Substitutions in a nanobody designed against the Nocardia bleomycin resistance protein

Target, the bleomycin resistance protein from Nocardia: MAAESSNLSAPVPILRIFDVAKAYEFYRDYLGFTVDWEHRFEPGLPLYAQVSRAAATLHLSEHHGDGTPGTTLWIAVDDIGALHAELASKQYGFARPGAPEDGPGGPGFEVTDPFGNTLRFAQPE

Starting nanobody (VHH), numbered sequentially along the chain: QWQLVESGGGLVQAGGSLRLSCTASGRTAILYADGWYRQTAGNEREWVAFITFTGNTYYADSVKGRFTISRDNAKNTVYLQMNSLKPEDTAVYYCARVEYSAGRKEPLEYWGQGTPVTVSS

Co-folded model of the target and the binder:
Amino acid sequence: MAAESSNLSAPVPILRIFDVAKAYEFYRDYLGFTVDWEHRFEPGLPLYAQVSRAAATLHLSEHHGDGTPGTTLWIAVDDIGALHAELASKQYGFARPGAPEDGPGGPGFEVTDPFGNTLRFAQPE
Amino acid sequence: QWQLVESGGGLVQAGGSLRLSCTASGRTAILYADGWYRQTAGNEREWVAFITFTGNTYYADSVKGRFTISRDNAKNTVYLQMNSLKPEDTAVYYCARVEYSAGRKEPLEYWGQGTPVTVSS
Repeated sequence: MAAESSNLSAPVPILRIFDVAKAYEFYRDYLGFTVDWEHRFEPGLPLYAQVSRAAATLHLSEHHGDGTPGTTLWIAVDDIGALHAELASKQYGFARPGAPEDGPGGPGFEVTDPFGNTLRFAQPE
Repeated sequence: QWQLVESGGGLVQAGGSLRLSCTASGRTAILYADGWYRQTAGNEREWVAFITFTGNTYYADSVKGRFTISRDNAKNTVYLQMNSLKPEDTAVYYCARVEYSAGRKEPLEYWGQGTPVTVSS
């Protein structure tokens, strides 16, 4: 029965990246995503990969035209303080997260990857 | 599951043209990219071209300027227009589709059965 297919599933954003090692340093090592799989049509061609953490699934693409640099994602978090403490405890060399600040979607903070993509984390009230 | 069927191969004289088609049937739309590969007897498959789901195209150096990959989404068909054919283009041509589905441990690759192309001098 395909009746449930009439509803939308959670979106999977496709984020433009330009360097796989720097992307994995940010998404895997800093943000704690798991690299689920990678694909290239041929060695030396652009990478397409899936990364995930809990319910959040992202695709990372080196392909020209996939995603727009400077994309912003809003991601709900069940414990913004715990996430902030986790990230603040790490030695990621290019950014540290600002303390959570009150806002329309609840307390939150944001981080930006090396390619200009921004993840805004917020704990809805 | 995708089922891929190639067509349009055949015998053509050097300098001529052929258009290969690859029609996919099966599930409704999923994020995917399509490519063409070719293989001669006793050799590994050689990548020829691919097209991303957003429509960007890439070509092997040996075919740039002569081959064009394109897609008709309404017909779920990928084409390879081969112009200025040379005897070294003689091969069995395979289409391939890679499905990028969320929640899978690895992407799925699907291959057609191949369509032979012979370019006579």

All structures and effects described here are computed predictions for the binding interface, not measurements.

Variant 1. T54L, in CDR2, leaves predicted binding about the same. The nanobody's Thr54 hydrogen-bonds to target Asp66, whereas leucine, which has no hydroxyl, rests against target Gly65 and Asp66. Elsewhere, binder Phe53 loses contact with Asp66, and the backbone of binder Gly103 loses its hydrogen bond to target Gln50. The new packing may offset these losses. The starting design remains the current lead.

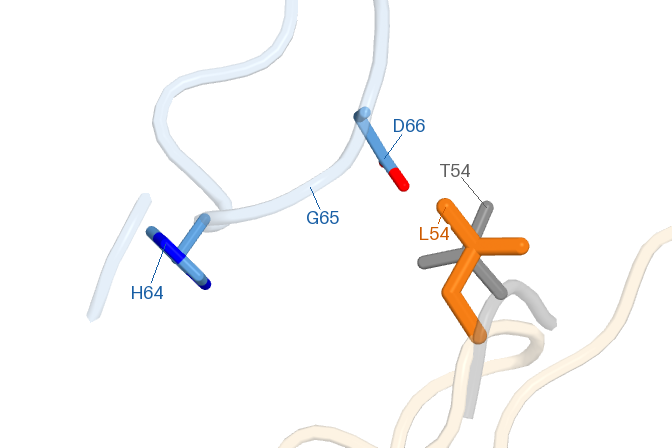
T54L beside target His64, Gly65 and Asp66, with the old side chain in gray, the new one in orange and target residues in blue. In every panel, a dashed line is a polar contact in that particular model; the text follows the consensus of the predictions, so the two can differ.

Variant 2. E106I, in CDR3, gives a predicted loss and is not kept. Binder Glu106 only grazes target Trp37, and the isoleucine cannot be placed reliably in the model, so the contacts do not explain the result.

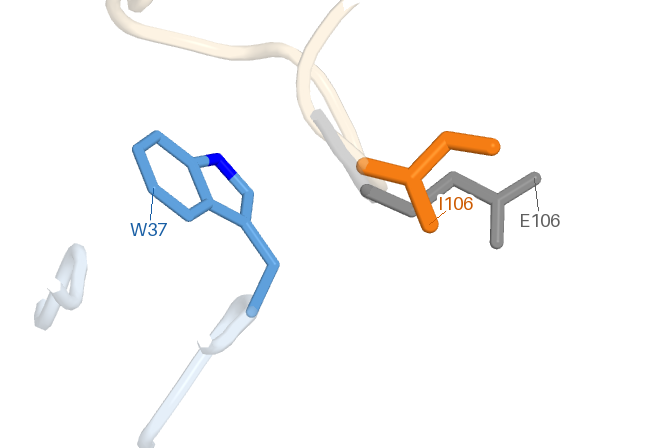
The E106I substitution near target Trp37.

Variant 3. F50Y, in CDR2, produces a large predicted gain. Binder Phe50 lies against target Phe41, Leu45 and His63. Tyrosine preserves that packing and adds a hydrogen bond to His63, which binder Tyr58 now also touches. The likely benefit is that a ring of nearly the same shape still fits the nonpolar residues while offering the histidine a polar partner. This variant becomes the current lead.

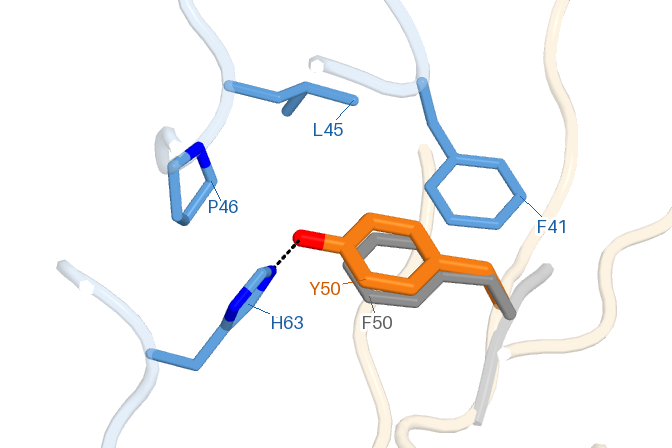
F50Y with target Phe41, Leu45, Pro46 and His63.

Variant 4. A predicted loss follows from Y100L, in CDR3. Binder Tyr100 contacts target Trp37, His39 and Tyr48 and forms a hydrogen bond with His39. Leucine reaches the same residues, but its side chain cannot make that bond. This aromatic patch seems to reward more than nonpolar bulk, although the substitution does not separate the value of the hydroxyl from that of the ring. Tyr100 stays.

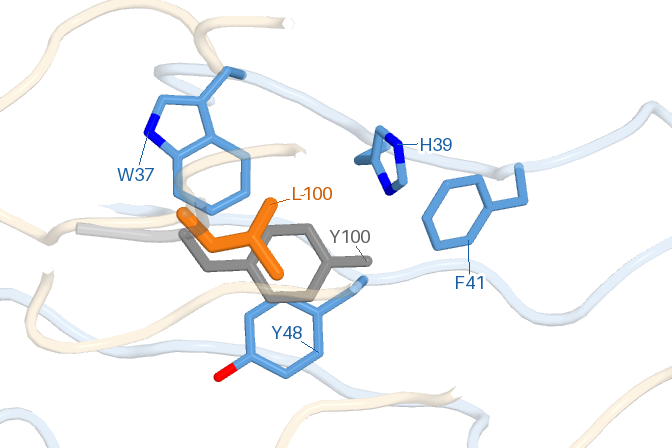
Y100L shown with Trp37, His39, Phe41 and Tyr48 of the target.

Variant 5. With T52N, in CDR2, the prediction is essentially unchanged. Asparagine keeps the threonine's contact with target His63 and adds a hydrogen bond to target Asp66. Binder Thr54 also settles against Asp66, while binder Pro107 loses contact with target His39. An extra hydrogen bond here is apparently not enough to improve the interface as a whole, and the substitution is not carried forward.

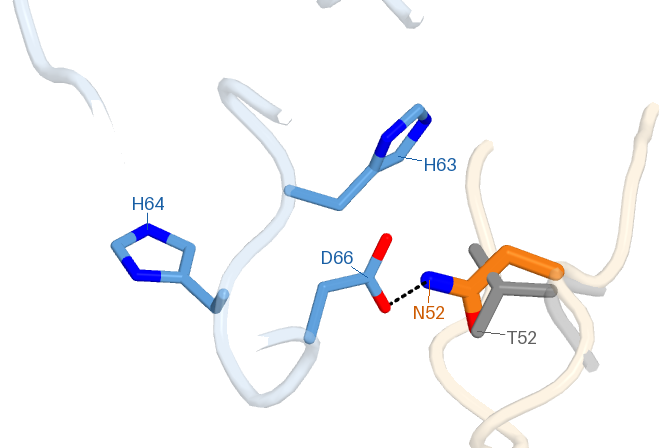
T52N next to target His63, His64 and Asp66.

Variant 6. T52W, at the same position, yields a predicted gain. Where threonine touches only target His63, tryptophan spans Tyr48, His63 and Asp66 and hydrogen-bonds to Asp66. The indole combines a broad, flat face with an NH donor suited to an acidic partner, which plausibly outweighs a lost contact between binder Trp47 and target Phe41. The current lead now carries F50Y and T52W.

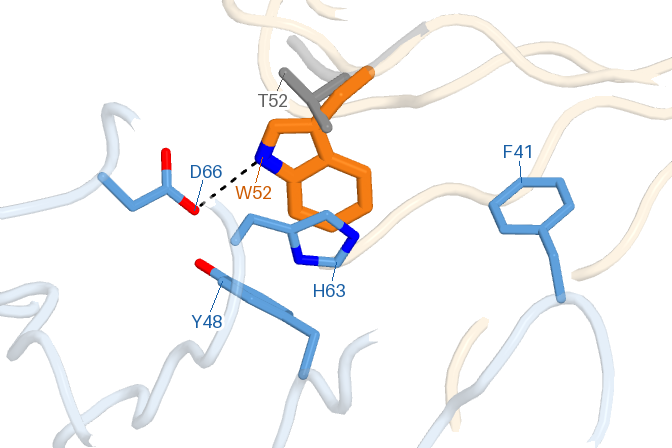
T52W among target Phe41, Tyr48, His63 and Asp66.

Variant 7. Y50W, in CDR2, causes a large predicted loss. Tryptophan retains contact with target Phe41 but gives up the tyrosine's packing against Leu45 and His63 and its hydrogen bond to His63. Binder Tyr58 picks up a contact with Leu45 and a hydrogen bond to His63, while framework Tyr37 stops packing against Phe41. The larger ring probably fits this space poorly and disturbs its neighbors. Tyr50 is retained.

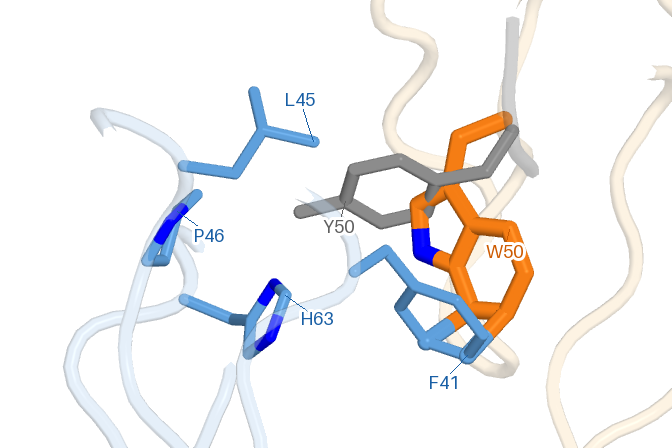
Y50W with target Phe41, Leu45, Pro46 and His63.

Variant 8. Removing the same side chain with Y50G results in a predicted loss. Gly50 scarcely reaches target Phe41 and makes none of the tyrosine's contacts with Leu45 or His63. Binder Trp47, Trp52 and Tyr58 gain contact with Phe41, but binder Tyr37 and Val98 lose theirs, including the hydrogen bond from Tyr37 to its backbone. The surrounding rings seem unable to make up for the missing tyrosine, and the current lead stands.

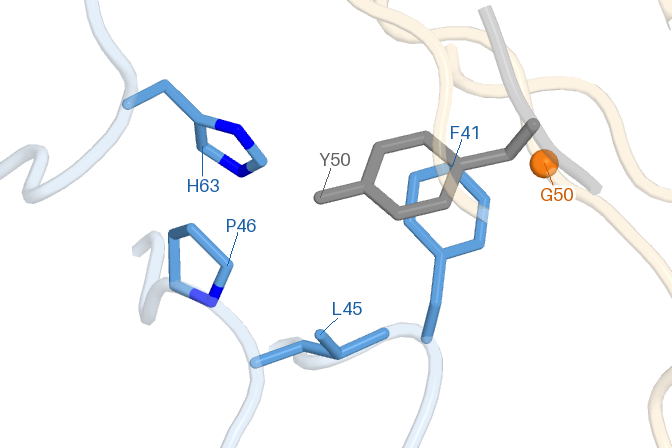
Target Phe41, Leu45, Pro46 and His63 around the Y50G substitution.

Variant 9. Y50T also registers a predicted loss and is set aside. Of the tyrosine's partners on the target, threonine touches only Phe41. Binder Trp52 gains contact with Phe41 and binder Tyr58 hydrogen-bonds to target His63, but the packing of framework Tyr37 on Phe41 disappears. Among the residues tried at position 50, only tyrosine both spans the nonpolar patch and bonds to His63, which may explain its advantage.

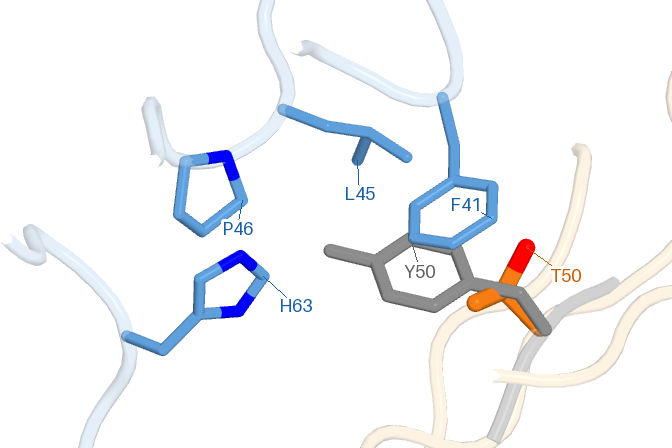
Y50T alongside target Phe41, Leu45, Pro46 and His63.

Variant 10. K105R, in CDR3, is neutral in the prediction. Binder Lys105 makes only glancing contact with target Asp36 and Trp37. Arg105 forms a backbone hydrogen bond to Trp37, and binder Leu31 gains contact with target Tyr48. The positive charge is conserved and the new bond does not use the arginine side chain, which is consistent with little net effect. The current lead keeps lysine.

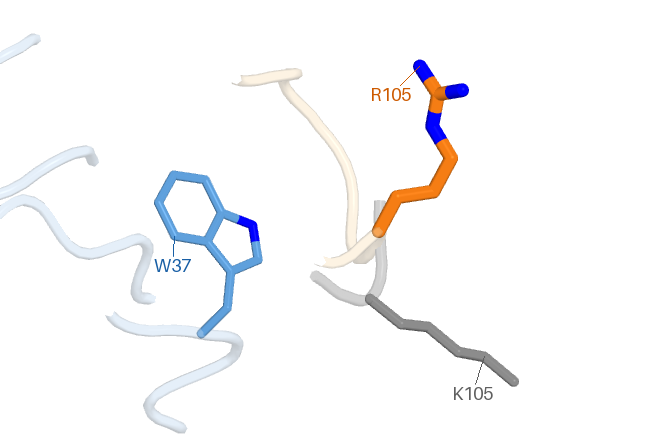
The K105R substitution beside target Trp37.

Variant 11. A large predicted loss accompanies W52S, in CDR2. Serine only brushes target His63 and Asp66, giving up the tryptophan's packing across those residues and Tyr48, along with its hydrogen bond to Asp66. Binder Thr54 bonds to Asp66 instead, but this does not rescue the variant, suggesting that the surface covered by the indole matters. Trp52 stays.

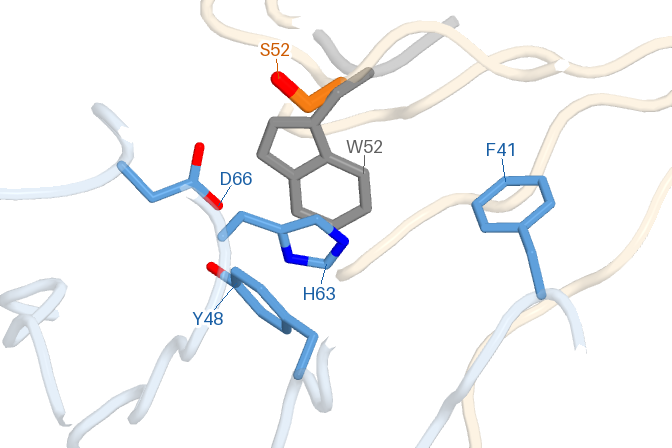
W52S with target Phe41, Tyr48, His63 and Asp66.

Variant 12. W52H likewise brings a large predicted loss and is not adopted. Like tryptophan, histidine touches target Tyr48, His63 and Asp66 and hydrogen-bonds to Asp66, so the pattern of contacts does not account for the difference. One possibility is that the smaller, more polar imidazole covers the same partners less completely than the indole does.

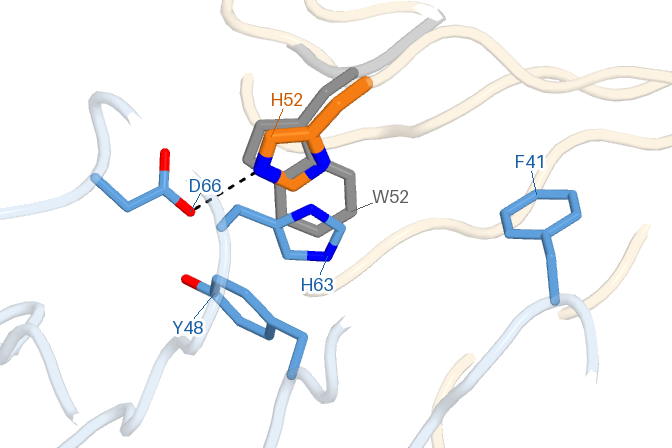
W52H shown with Phe41, Tyr48, His63 and Asp66 of the target.

Variant 13. P107L, in CDR3, delivers a predicted gain. In the current lead, Pro107 contacts only target Trp37, whereas leucine lies against both Trp37 and His39. Nearby, binder Lys105 now packs against target Asp36, forms a salt bridge with it and hydrogen-bonds to target Ser52. The gain may come from leucine's longer nonpolar reach, from a loop that settles differently without proline's backbone constraint, or from both. P107L joins F50Y and T52W in the current lead.

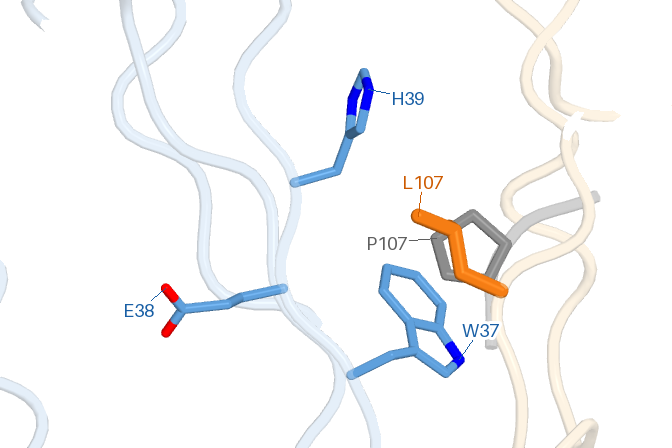
P107L next to target Trp37, Glu38 and His39.

Variant 14. G35N, in CDR1, leads to a predicted loss. Binder Gly35 has only marginal contact with target Phe41, and asparagine packs against it directly. However, framework Tyr37 loses both its packing on Phe41 and its hydrogen bond to that residue's backbone. The added side chain appears to displace a more valuable interaction, so glycine, which is retained, may help by leaving room.

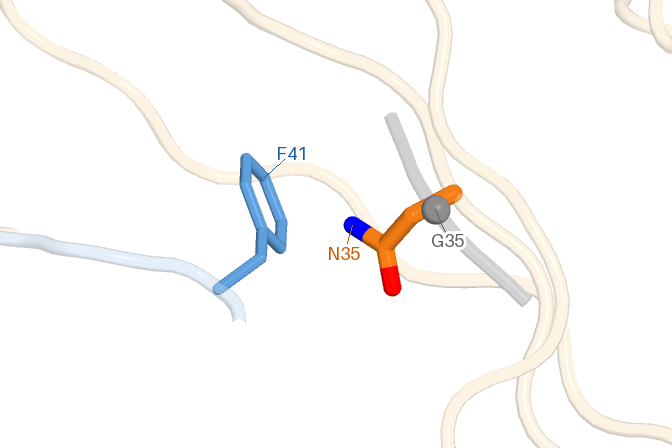
The G35N substitution near target Phe41.

Variant 15. R104M, in CDR3, makes no appreciable difference to predicted binding. Arginine and methionine both hydrogen-bond through their backbone to target Trp37 and Gln50. Because these bonds use main-chain atoms, the side chain and its charge seem to matter little in this exchange. The current lead is unchanged.

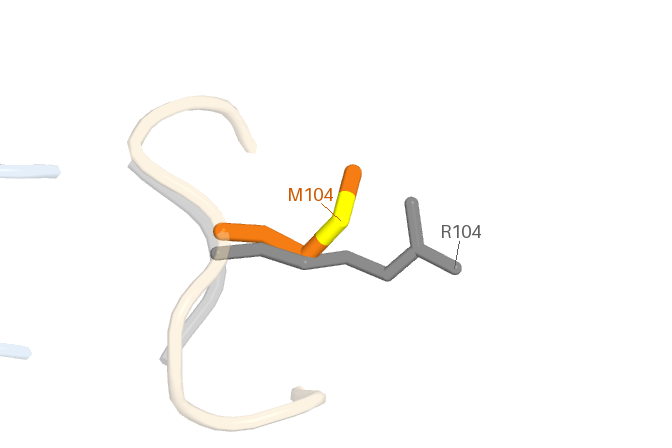
Close-up of the R104M substitution in the nanobody.

Variant 16. Neither a predicted gain nor a loss emerges from Y58F, in CDR2. Phenylalanine sits against target Pro46 and His63 just as tyrosine does. The ring therefore appears to do the work at this position in the current lead, in contrast to binder position 50, where the hydroxyl makes a large difference. Tyr58 is kept.

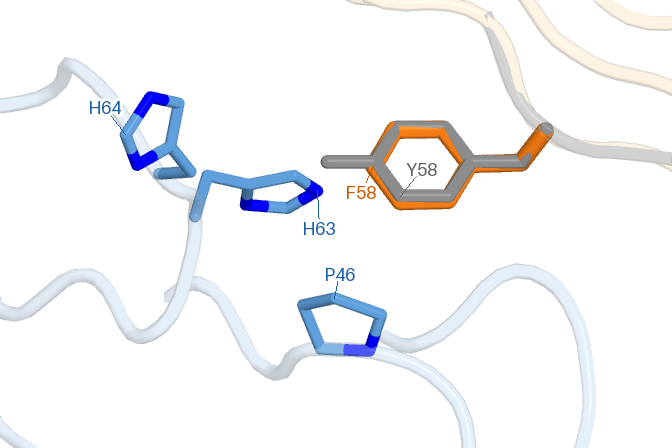
Y58F with target Pro46, His63 and His64.

Variant 17. W52K, in CDR2, incurs a large predicted loss. Lysine touches target His63 and forms a salt bridge with Asp66, but lacks the tryptophan's packing against Tyr48 and Asp66. Binder Phe53 also loses contact with Asp66. A complementary charge on a thin, flexible chain seems a poor replacement for a broad ring, and Trp52 remains.

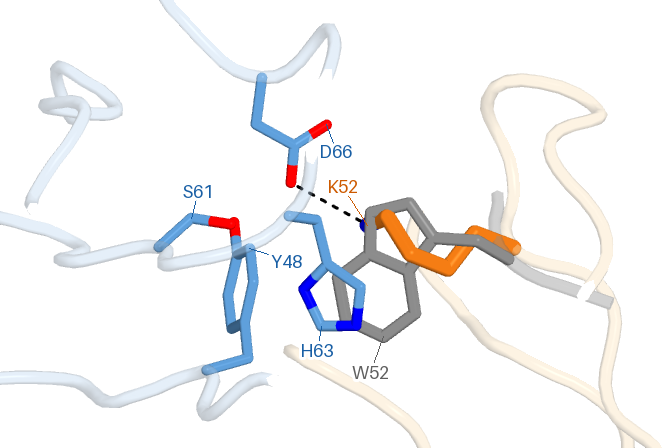
W52K among target Tyr48, Ser61, His63 and Asp66.

Variant 18. A102T, in CDR3, leaves the prediction about level with the current lead. Alanine and threonine both rest against target Val12, and the added methyl and hydroxyl groups find no new partner. The substitution is not carried forward.

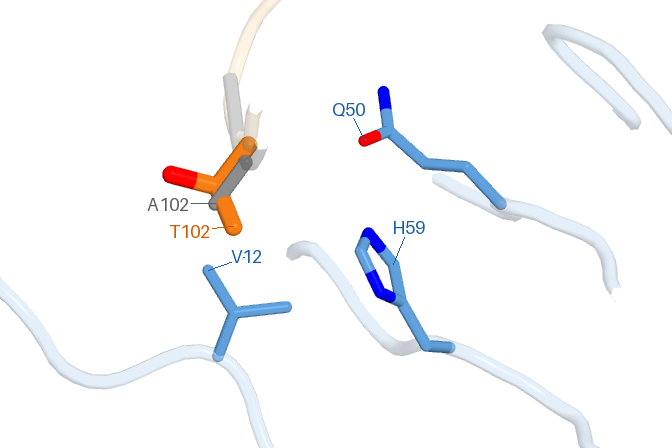
A102T beside target Val12, Gln50 and His59.

The best design overall is variant 13, which combines F50Y, T52W and P107L. It shows a large predicted gain over the starting nanobody, and its interface is modelled with confidence.

Final sequence: QWQLVESGGGLVQAGGSLRLSCTASGRTAILYADGWYRQTAGNEREWVAYIWFTGNTYYADSVKGRFTISRDNAKNTVYLQMNSLKPEDTAVYYCARVEYSAGRKELLEYWGQGTPVTVSS

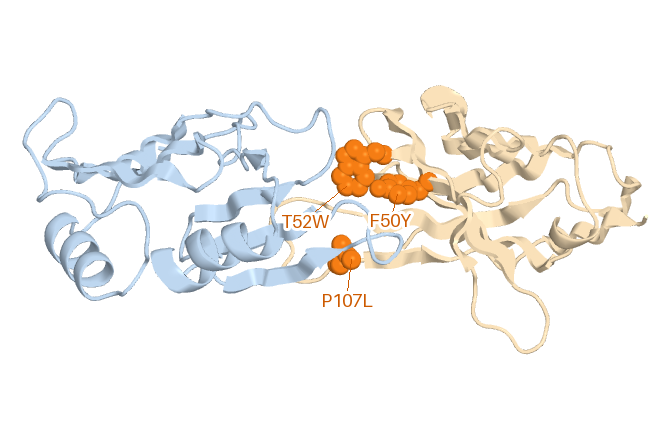
The final complex, with the target in pale blue, the nanobody in pale orange and the side chains that differ from the start as orange spheres.

The predictions favor a binder that covers this target's aromatic and histidine side chains with well-fitted rings that also form hydrogen bonds. In CDR2, position 50 does best with tyrosine, which lies across target Phe41, Leu45 and His63 and bonds to His63. Position 52 does best with tryptophan, which covers target Tyr48, His63 and Asp66 and bonds to Asp66. Position 58 accepts either tyrosine or phenylalanine. Binder Ala33, Tyr37 and Val98 also surround target Phe41, and framework Trp47 meets target Glu42 and Leu45, although no variant tests these positions directly.

In CDR3, the predictions favor tyrosine at position 100, against target Trp37, His39 and Tyr48, and leucine at position 107, against Trp37 and His39. With that leucine present, binder Lys105 pairs with target Asp36. Binder positions 103 and 104 contribute backbone hydrogen bonds, and the substitutions tried at 102 and 104 are tolerated.

The models disfavor glycine, threonine or tryptophan at binder position 50, as well as asparagine at 35, leucine at 100 and, for unclear reasons, isoleucine at 106. They also argue against exchanging Trp52 for a smaller or more flexible polar residue, even one that keeps a hydrogen bond or forms a salt bridge with target Asp66.